Biochemist: The target is the Fe-S cluster assembly iron-binding protein IscA, from Micrococcales.

Target sequence: MLEPTSVREALASVEPGKQVRVQAALVTEDDVPFLCDSVEDSDPEQCSDPKVEIVGAPIEELGLTERSGELTGEVDIVTTIDDQTATFVGLGSETTTREPP

Starting nanobody: QVQLVETGGGLVQAGGSLRLSCVASGGTSSIFIYGWFRQAPGKERDFVAGIGAEEDDTYYQDSVKGRFTISRDNAKNTVYLQMNSLKPEDTAVYYCKAVIETKTSRRHFDNVWGRGTLVTVSS

A model of the two together, with the target as the first chain:
């Protein structure tokens, strides 16, 4: 299993195309999902910077709660990160490292 | 735009020390995070250390913890990597990375890389 990272650590340490496991808040902002390490106390709630947009996440399967028209919750997911966008790979508990042949 | 220049590489004997510097220029107020990476001959580029906005917001690869220290001097737009107790396996080209804020409809961060500086640790 991959070791979990924060969003801040993931952004510092990940090269494009490499998988990283992120334990973070997921918050939608105008229906766009973002990952971040902390959530601002606002209405609707917003990610604190640094934040990264995530694409391809199975939003309805991540256990998120609706508040003030937006979704929020804690997630544990595996992504790849390029430039400034994360792409969903799988759930953190379900994504395994392949053994070499 | 943001540009990074690494200096301080060179030849050092095992057990020795080096300090790398990475000087940032152009739009430096947009930098959130600095990182150091290294690439040994024939290997993939690997993370070494990173630093965020706060002095204690630091991250290290396990193999360098206790030997390497990342720090930053915001007045000089410079990040440092102090490398102590160097080993031959630390031989690599060391690259500086900056994570910068961009504000577009879909983008909040971009990555900028330096050209690298060679560190050779002899036995």

Structural biologist: Every structure here, and every gain, loss or neutral effect, is computed rather than measured.

Biochemist: Numbering sequentially, the nanobody first gets serine in place of Asp57, proline in place of Arg107 and glycine in place of Phe109. On the target, Asp57 pairs with Arg8, Arg107 touches Gln84, and Phe109 contacts Leu11 and Gln84. What happens?

Structural biologist: Computed binding goes down, and no reliable pose emerges. Losing a salt bridge and packing together may explain it.

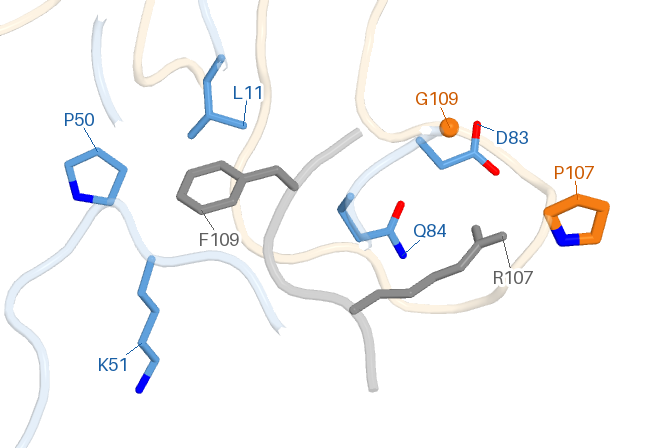
Glycine replacing Phe109 and proline replacing Arg107, overlaid on the template's pose near target Leu11 and Gln84, with old side chains gray, new ones orange and target residues blue. Each close-up shows one of several predicted models, with close polar atoms joined by dashes; the text follows the consensus of the predictions, so the two can differ.

Biochemist: What about tyrosine in place of Asp57, the partner of target Arg8, with phenylalanine in place of Val99, which grazes target Leu11?

Structural biologist: A large predicted loss, with the docking uncertain. Lost charge pairing or crowding could be responsible.

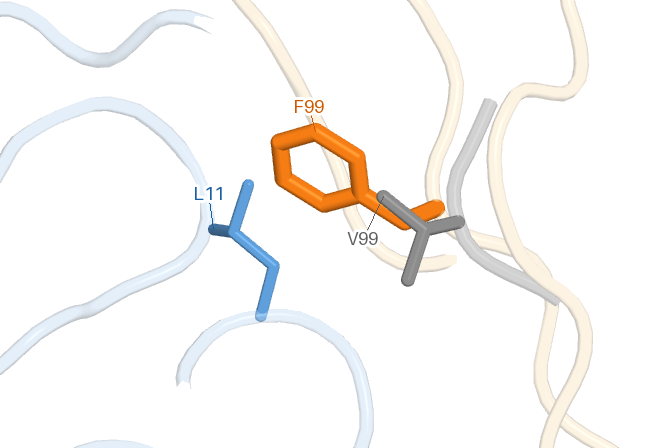
Phenylalanine replacing Val99, near target Leu11.

Biochemist: And phenylalanine in place of Lys97, which hydrogen-bonds to the target's Leu11 backbone?

Structural biologist: That is predicted to be severely damaging. The pose is unreliable, but phenylalanine's ring cannot donate that bond, a plausible cause.

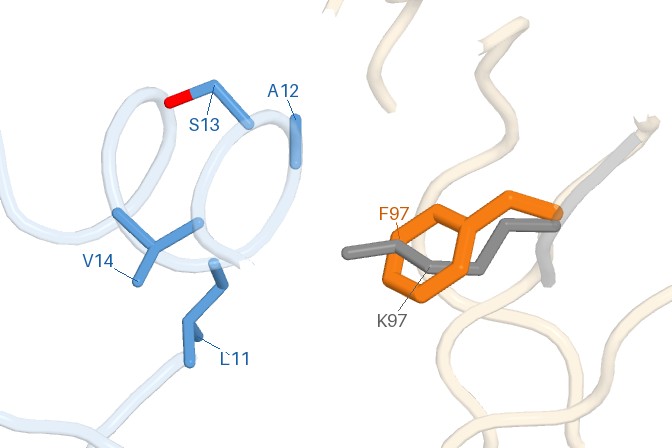
Phenylalanine replacing Lys97, overlaid on the template's pose near target Leu11 and Ala12.

Biochemist: Next come aspartate in place of Tyr59, methionine in place of Val99 and threonine in place of His108. On the target, Tyr59 covers Arg8, Glu9 and Ala12, Val99 brushes Leu11, and His108 meets Phe34 and Lys51.

Structural biologist: The variant is far inferior by the score. Without a trustworthy pose, I cannot apportion blame.

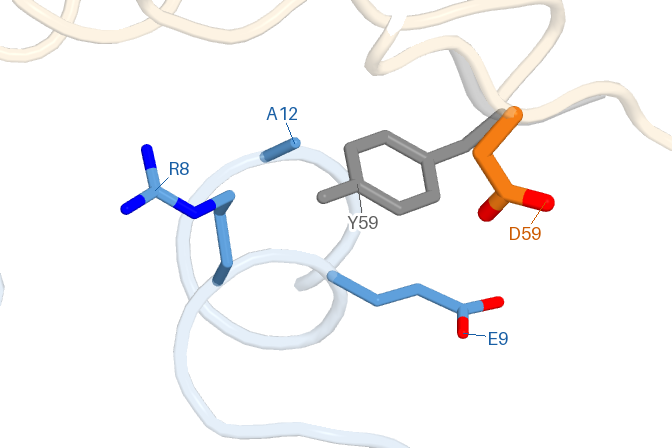
Aspartate replacing Tyr59, overlaid on the template's pose near target Arg8, Glu9 and Ala12.

Biochemist: How about only glutamine in place of Tyr59, against that same target helix?

Structural biologist: Computed binding goes down steeply, and the placement is uncertain. The helix probably favors a broad ring over a flexible amide.

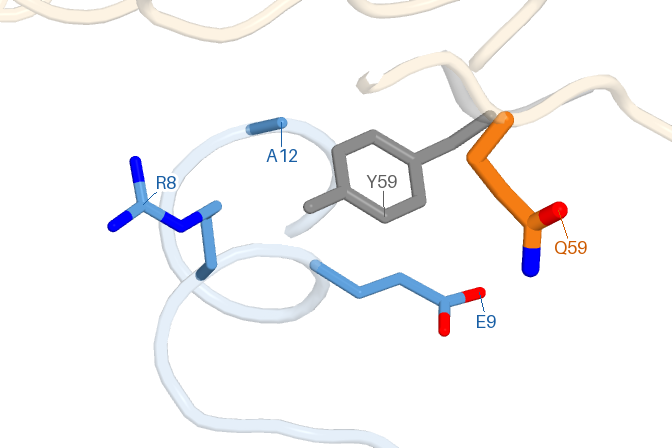
Glutamine replacing Tyr59, overlaid on the template's pose near target Arg8, Glu9 and Ala12.

Biochemist: Take proline in place of Asp57, leucine in place of Tyr59 and lysine in place of Asp110. Asp57 and Tyr59 meet the helix, while Asp110 lies near the target's like-charged Asp83.

Structural biologist: This is predicted to impair binding, leaving no dependable pose. Any benefit from reversing the charge may be outweighed at the helix.

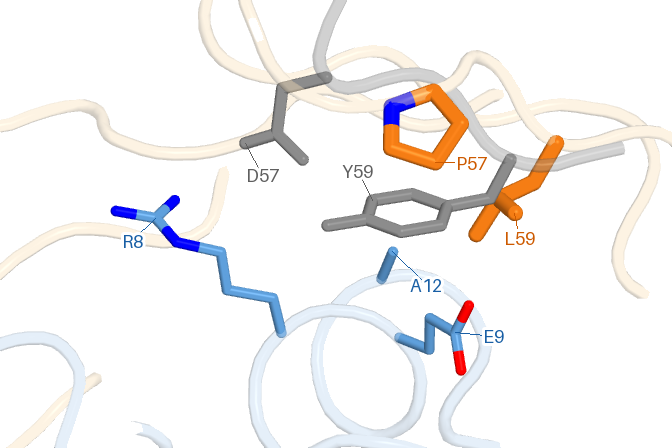
Leucine replacing Tyr59 and proline replacing Asp57, near target Arg8, Glu9 and Ala12.

Biochemist: What does isoleucine in place of Phe109 do, where the ring rests on target Leu11 and Gln84?

Structural biologist: It gives a predicted gain and becomes the template. Isoleucine keeps those contacts and adds target Val52, while nanobody Asn111 now meets target Asp83. The branched chain seems to fit this hydrophobic patch better.

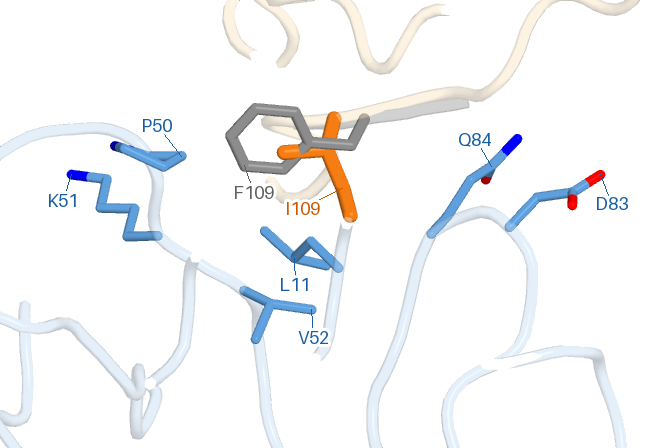
Isoleucine replacing Phe109, near target Leu11, Val52 and Gln84.

Biochemist: And tyrosine in place of Asp110, which now touches target Gln84 while still near Asp83?

Structural biologist: That is predicted to be very damaging. Tyrosine only skims Asp83 and loses Gln84, so that packing may matter more than relieving repulsion.

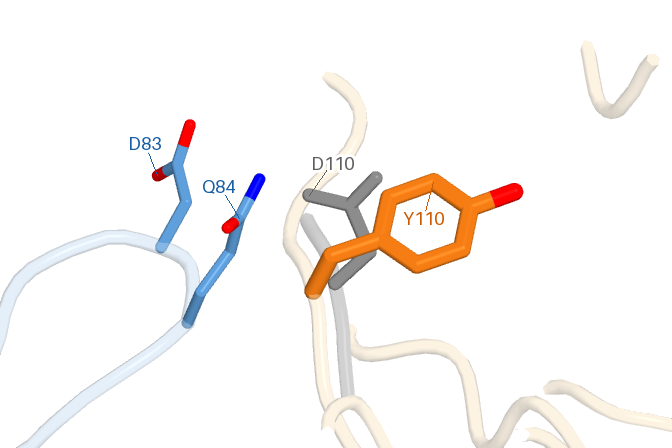
Tyrosine replacing Asp110, near target Asp83 and Gln84.

Biochemist: This step puts aspartate in place of Gly52, which has no steady contact, and histidine in place of Arg107, which packs against and hydrogen-bonds to target Gln84.

Structural biologist: Computed binding goes up, and both enter the template. Asp52 forms a salt bridge with target Arg8. His107 keeps the packing without the hydrogen bond, and nanobody Asn111 loses its bond to the target's Asp83 backbone. The new bridge may be the reason, though neither substitution is tested alone.

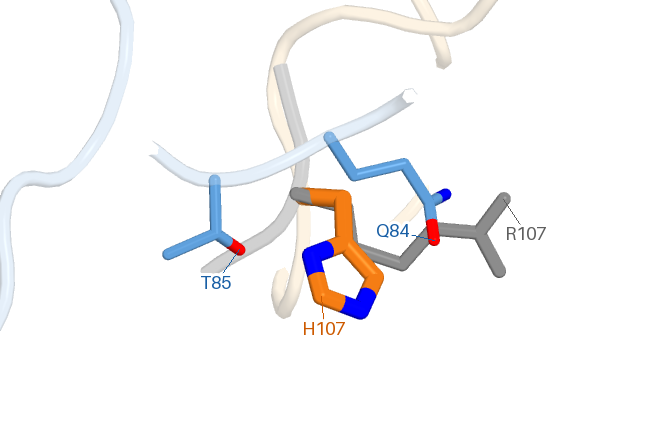
Histidine replacing Arg107, near target Gln84 and Thr85.

Biochemist: Then isoleucine in place of Tyr59, now on target Glu9 and Ala12, with histidine in place of Asp110, beside target Asp83 and Gln84?

Structural biologist: The pair is inferior by the score. His110 and nanobody Asn111 gain hydrogen bonds to Asp83, but Ile59 loses Ala12 and His110 loses Gln84. The new bonds apparently do not repay the lost packing.

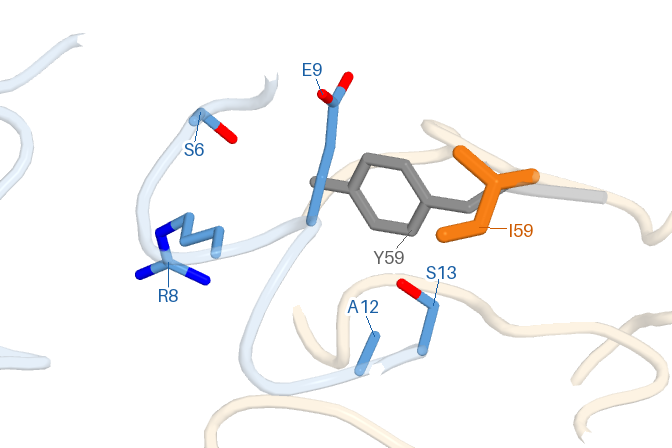
Isoleucine replacing Tyr59, near target Glu9 and Ala12.

Biochemist: Consider arginine in place of Tyr59, proline in place of Glu101 and alanine in place of Ile109. On the target, Tyr59 touches Glu9 and Ala12, Glu101 sits near like-charged Asp49, and Ile109 contacts Leu11, Val52 and Gln84.

Structural biologist: A heavy predicted loss, with no convincing pose. Alanine may underfill the hydrophobic patch, but losing the tyrosine could suffice.

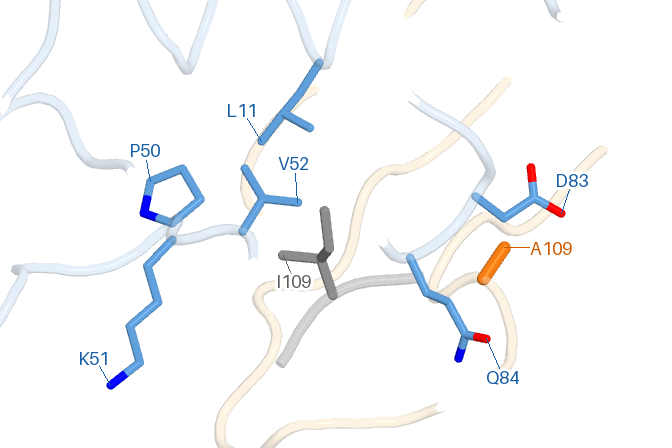
Alanine replacing Ile109, overlaid on the template's pose near target Leu11, Val52 and Gln84.

Biochemist: What about leucine in place of Phe32, which lies on target Asp49 and Pro50, and glycine in place of Lys97, bonded to the target backbone at Leu11 and Ala12?

Structural biologist: They are predicted to impair binding greatly. Leu32 retains only Pro50, and Gly97 makes no lasting contact. That fits the lysine being an anchor, though Leu32 may contribute.

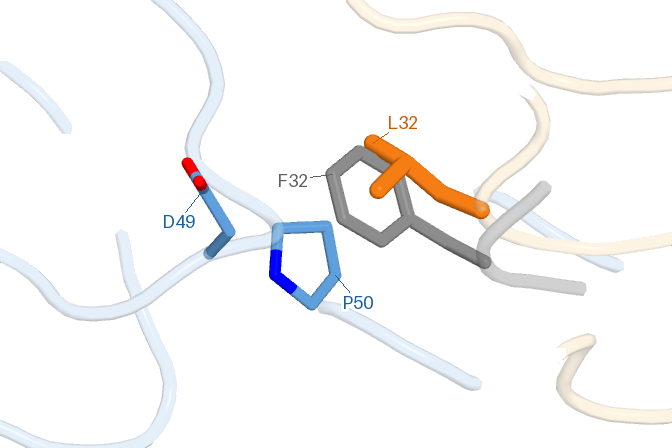
Leucine replacing Phe32, near target Asp49 and Pro50.

Biochemist: Now leucine in place of Ala53, isoleucine in place of Glu55 and tyrosine in place of Glu101. Ala53 and Glu55 lack steady contacts, and Glu101 neighbors target Asp49.

Structural biologist: This is predicted to be advantageous, and the template takes all three. Tyr101 rests on target Asp49 and Pro50, Ile55 and neighboring Glu54 pack against target Arg8, and Leu53 makes no steady contact. Nanobody Phe32 shifts from target Asp49 to Leu11, Phe37 gains target Val14, and Ile33 leaves Arg8. Trading repulsion for ring packing plausibly helps, but is not isolated.

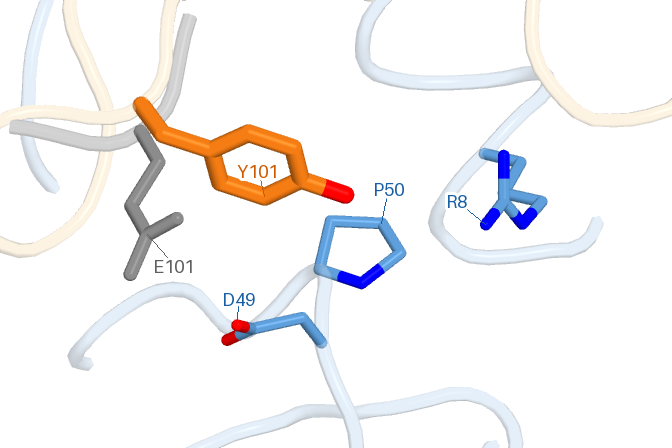
Tyrosine replacing Glu101, near target Asp49 and Pro50.

Biochemist: And tyrosine in place of Glu54, which packs on target Arg8 and forms a salt bridge with it?

Structural biologist: Computed binding goes down. Tyrosine hardly reaches Arg8 and lacks the negative charge, which probably explains it.

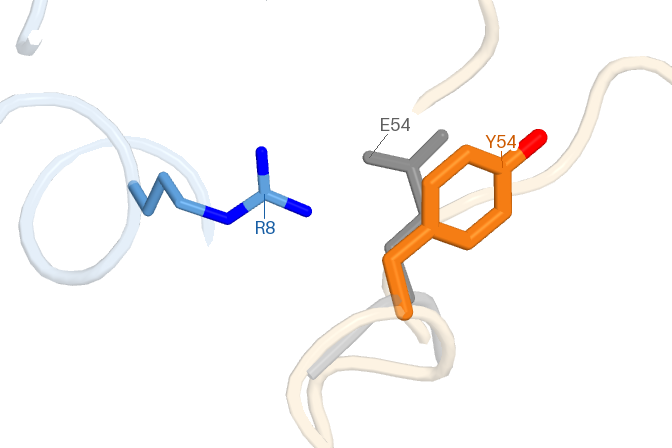
Tyrosine replacing Glu54, near target Arg8.

Biochemist: What about glutamate back in place of Ile55, also against target Arg8?

Structural biologist: It is predicted to be tolerated, with essentially no change, so the template keeps isoleucine. Glutamate also packs on Arg8, while nanobody Ile33 regains Arg8 and Phe47 loses packing on target Glu15. Ile55 therefore seems unlikely to explain the earlier gain.

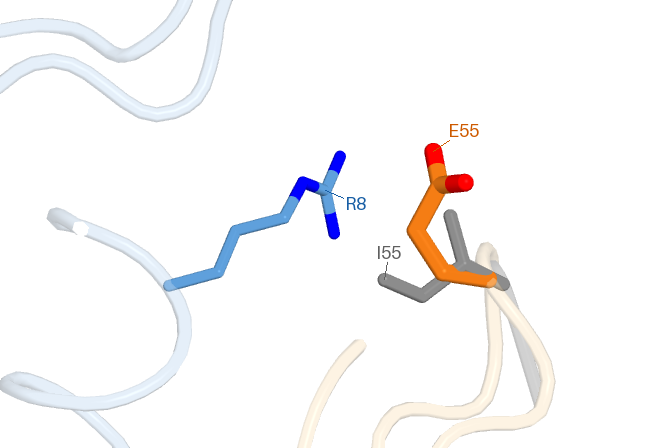
Glutamate replacing Ile55, near target Arg8.

Biochemist: Take asparagine in place of Asp52, leucine in place of Ile109 and threonine in place of Asp110. On the target, Asp52 pairs with Arg8, Ile109 touches Leu11, Val52 and Gln84, and Asp110 adjoins Asp83 and Gln84.

Structural biologist: The variant is much inferior by the score. Asn52 touches Arg8 without a salt bridge, and Leu109 and Thr110 both lose Gln84. Nanobody Phe37, Phe47 and Glu54 also shed contacts, so the cost may be shared.

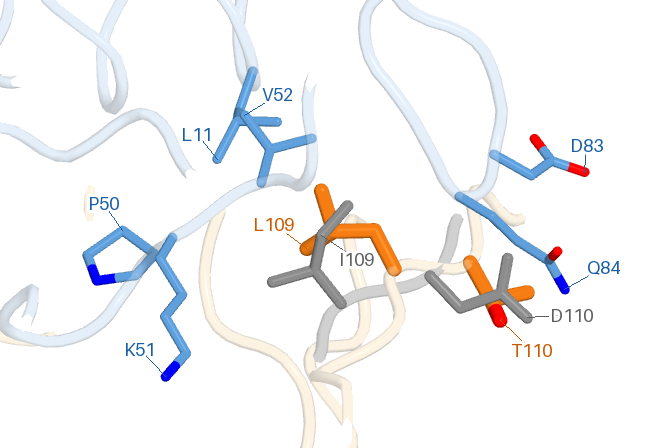
Leucine replacing Ile109 and threonine replacing Asp110, near target Leu11, Val52, Asp83 and Gln84.

Biochemist: Which design is best overall?

Structural biologist: The template carrying Asp52, Leu53, Ile55, Tyr101, His107 and Ile109. It is far superior to the start by the score, with a confidently predicted interface.

Final sequence: QVQLVETGGGLVQAGGSLRLSCVASGGTSSIFIYGWFRQAPGKERDFVAGIDLEIDDTYYQDSVKGRFTISRDNAKNTVYLQMNSLKPEDTAVYYCKAVIYTKTSRHHIDNVWGRGTLVTVSS

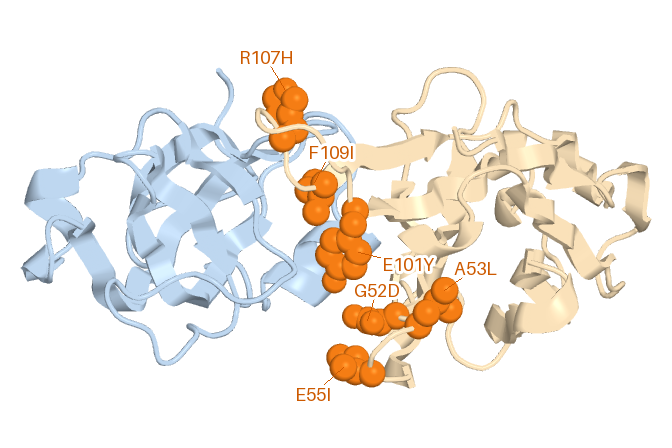
The final complex, target pale blue and nanobody pale orange, with side chains that differ from the start as orange spheres.

Biochemist: So what does this target want from a binder?

Structural biologist: Along the target's helix, the predictions favor acidic side chains at nanobody positions 52 and 54 for Arg8, tyrosine at 59 over Glu9 and Ala12, and lysine at 97 for the Leu11 backbone. They favor isoleucine at 109 against target Leu11, Val52 and Gln84 and, less certainly, aromatic rings at 32 and 101 around target Pro50. Framework Phe37, Phe47, Glu44 and Asp46 cover the target from Ser13 to Lys18, though none is varied, and position 55 accepts either residue tried.

The predictions argue against removing the charges around Arg8 or replacing the nanobody's Tyr59 or Lys97. They also caution against fixing every like-charge pair: each variant that replaces nanobody Asp110 scores lower, despite its closeness to target Asp83.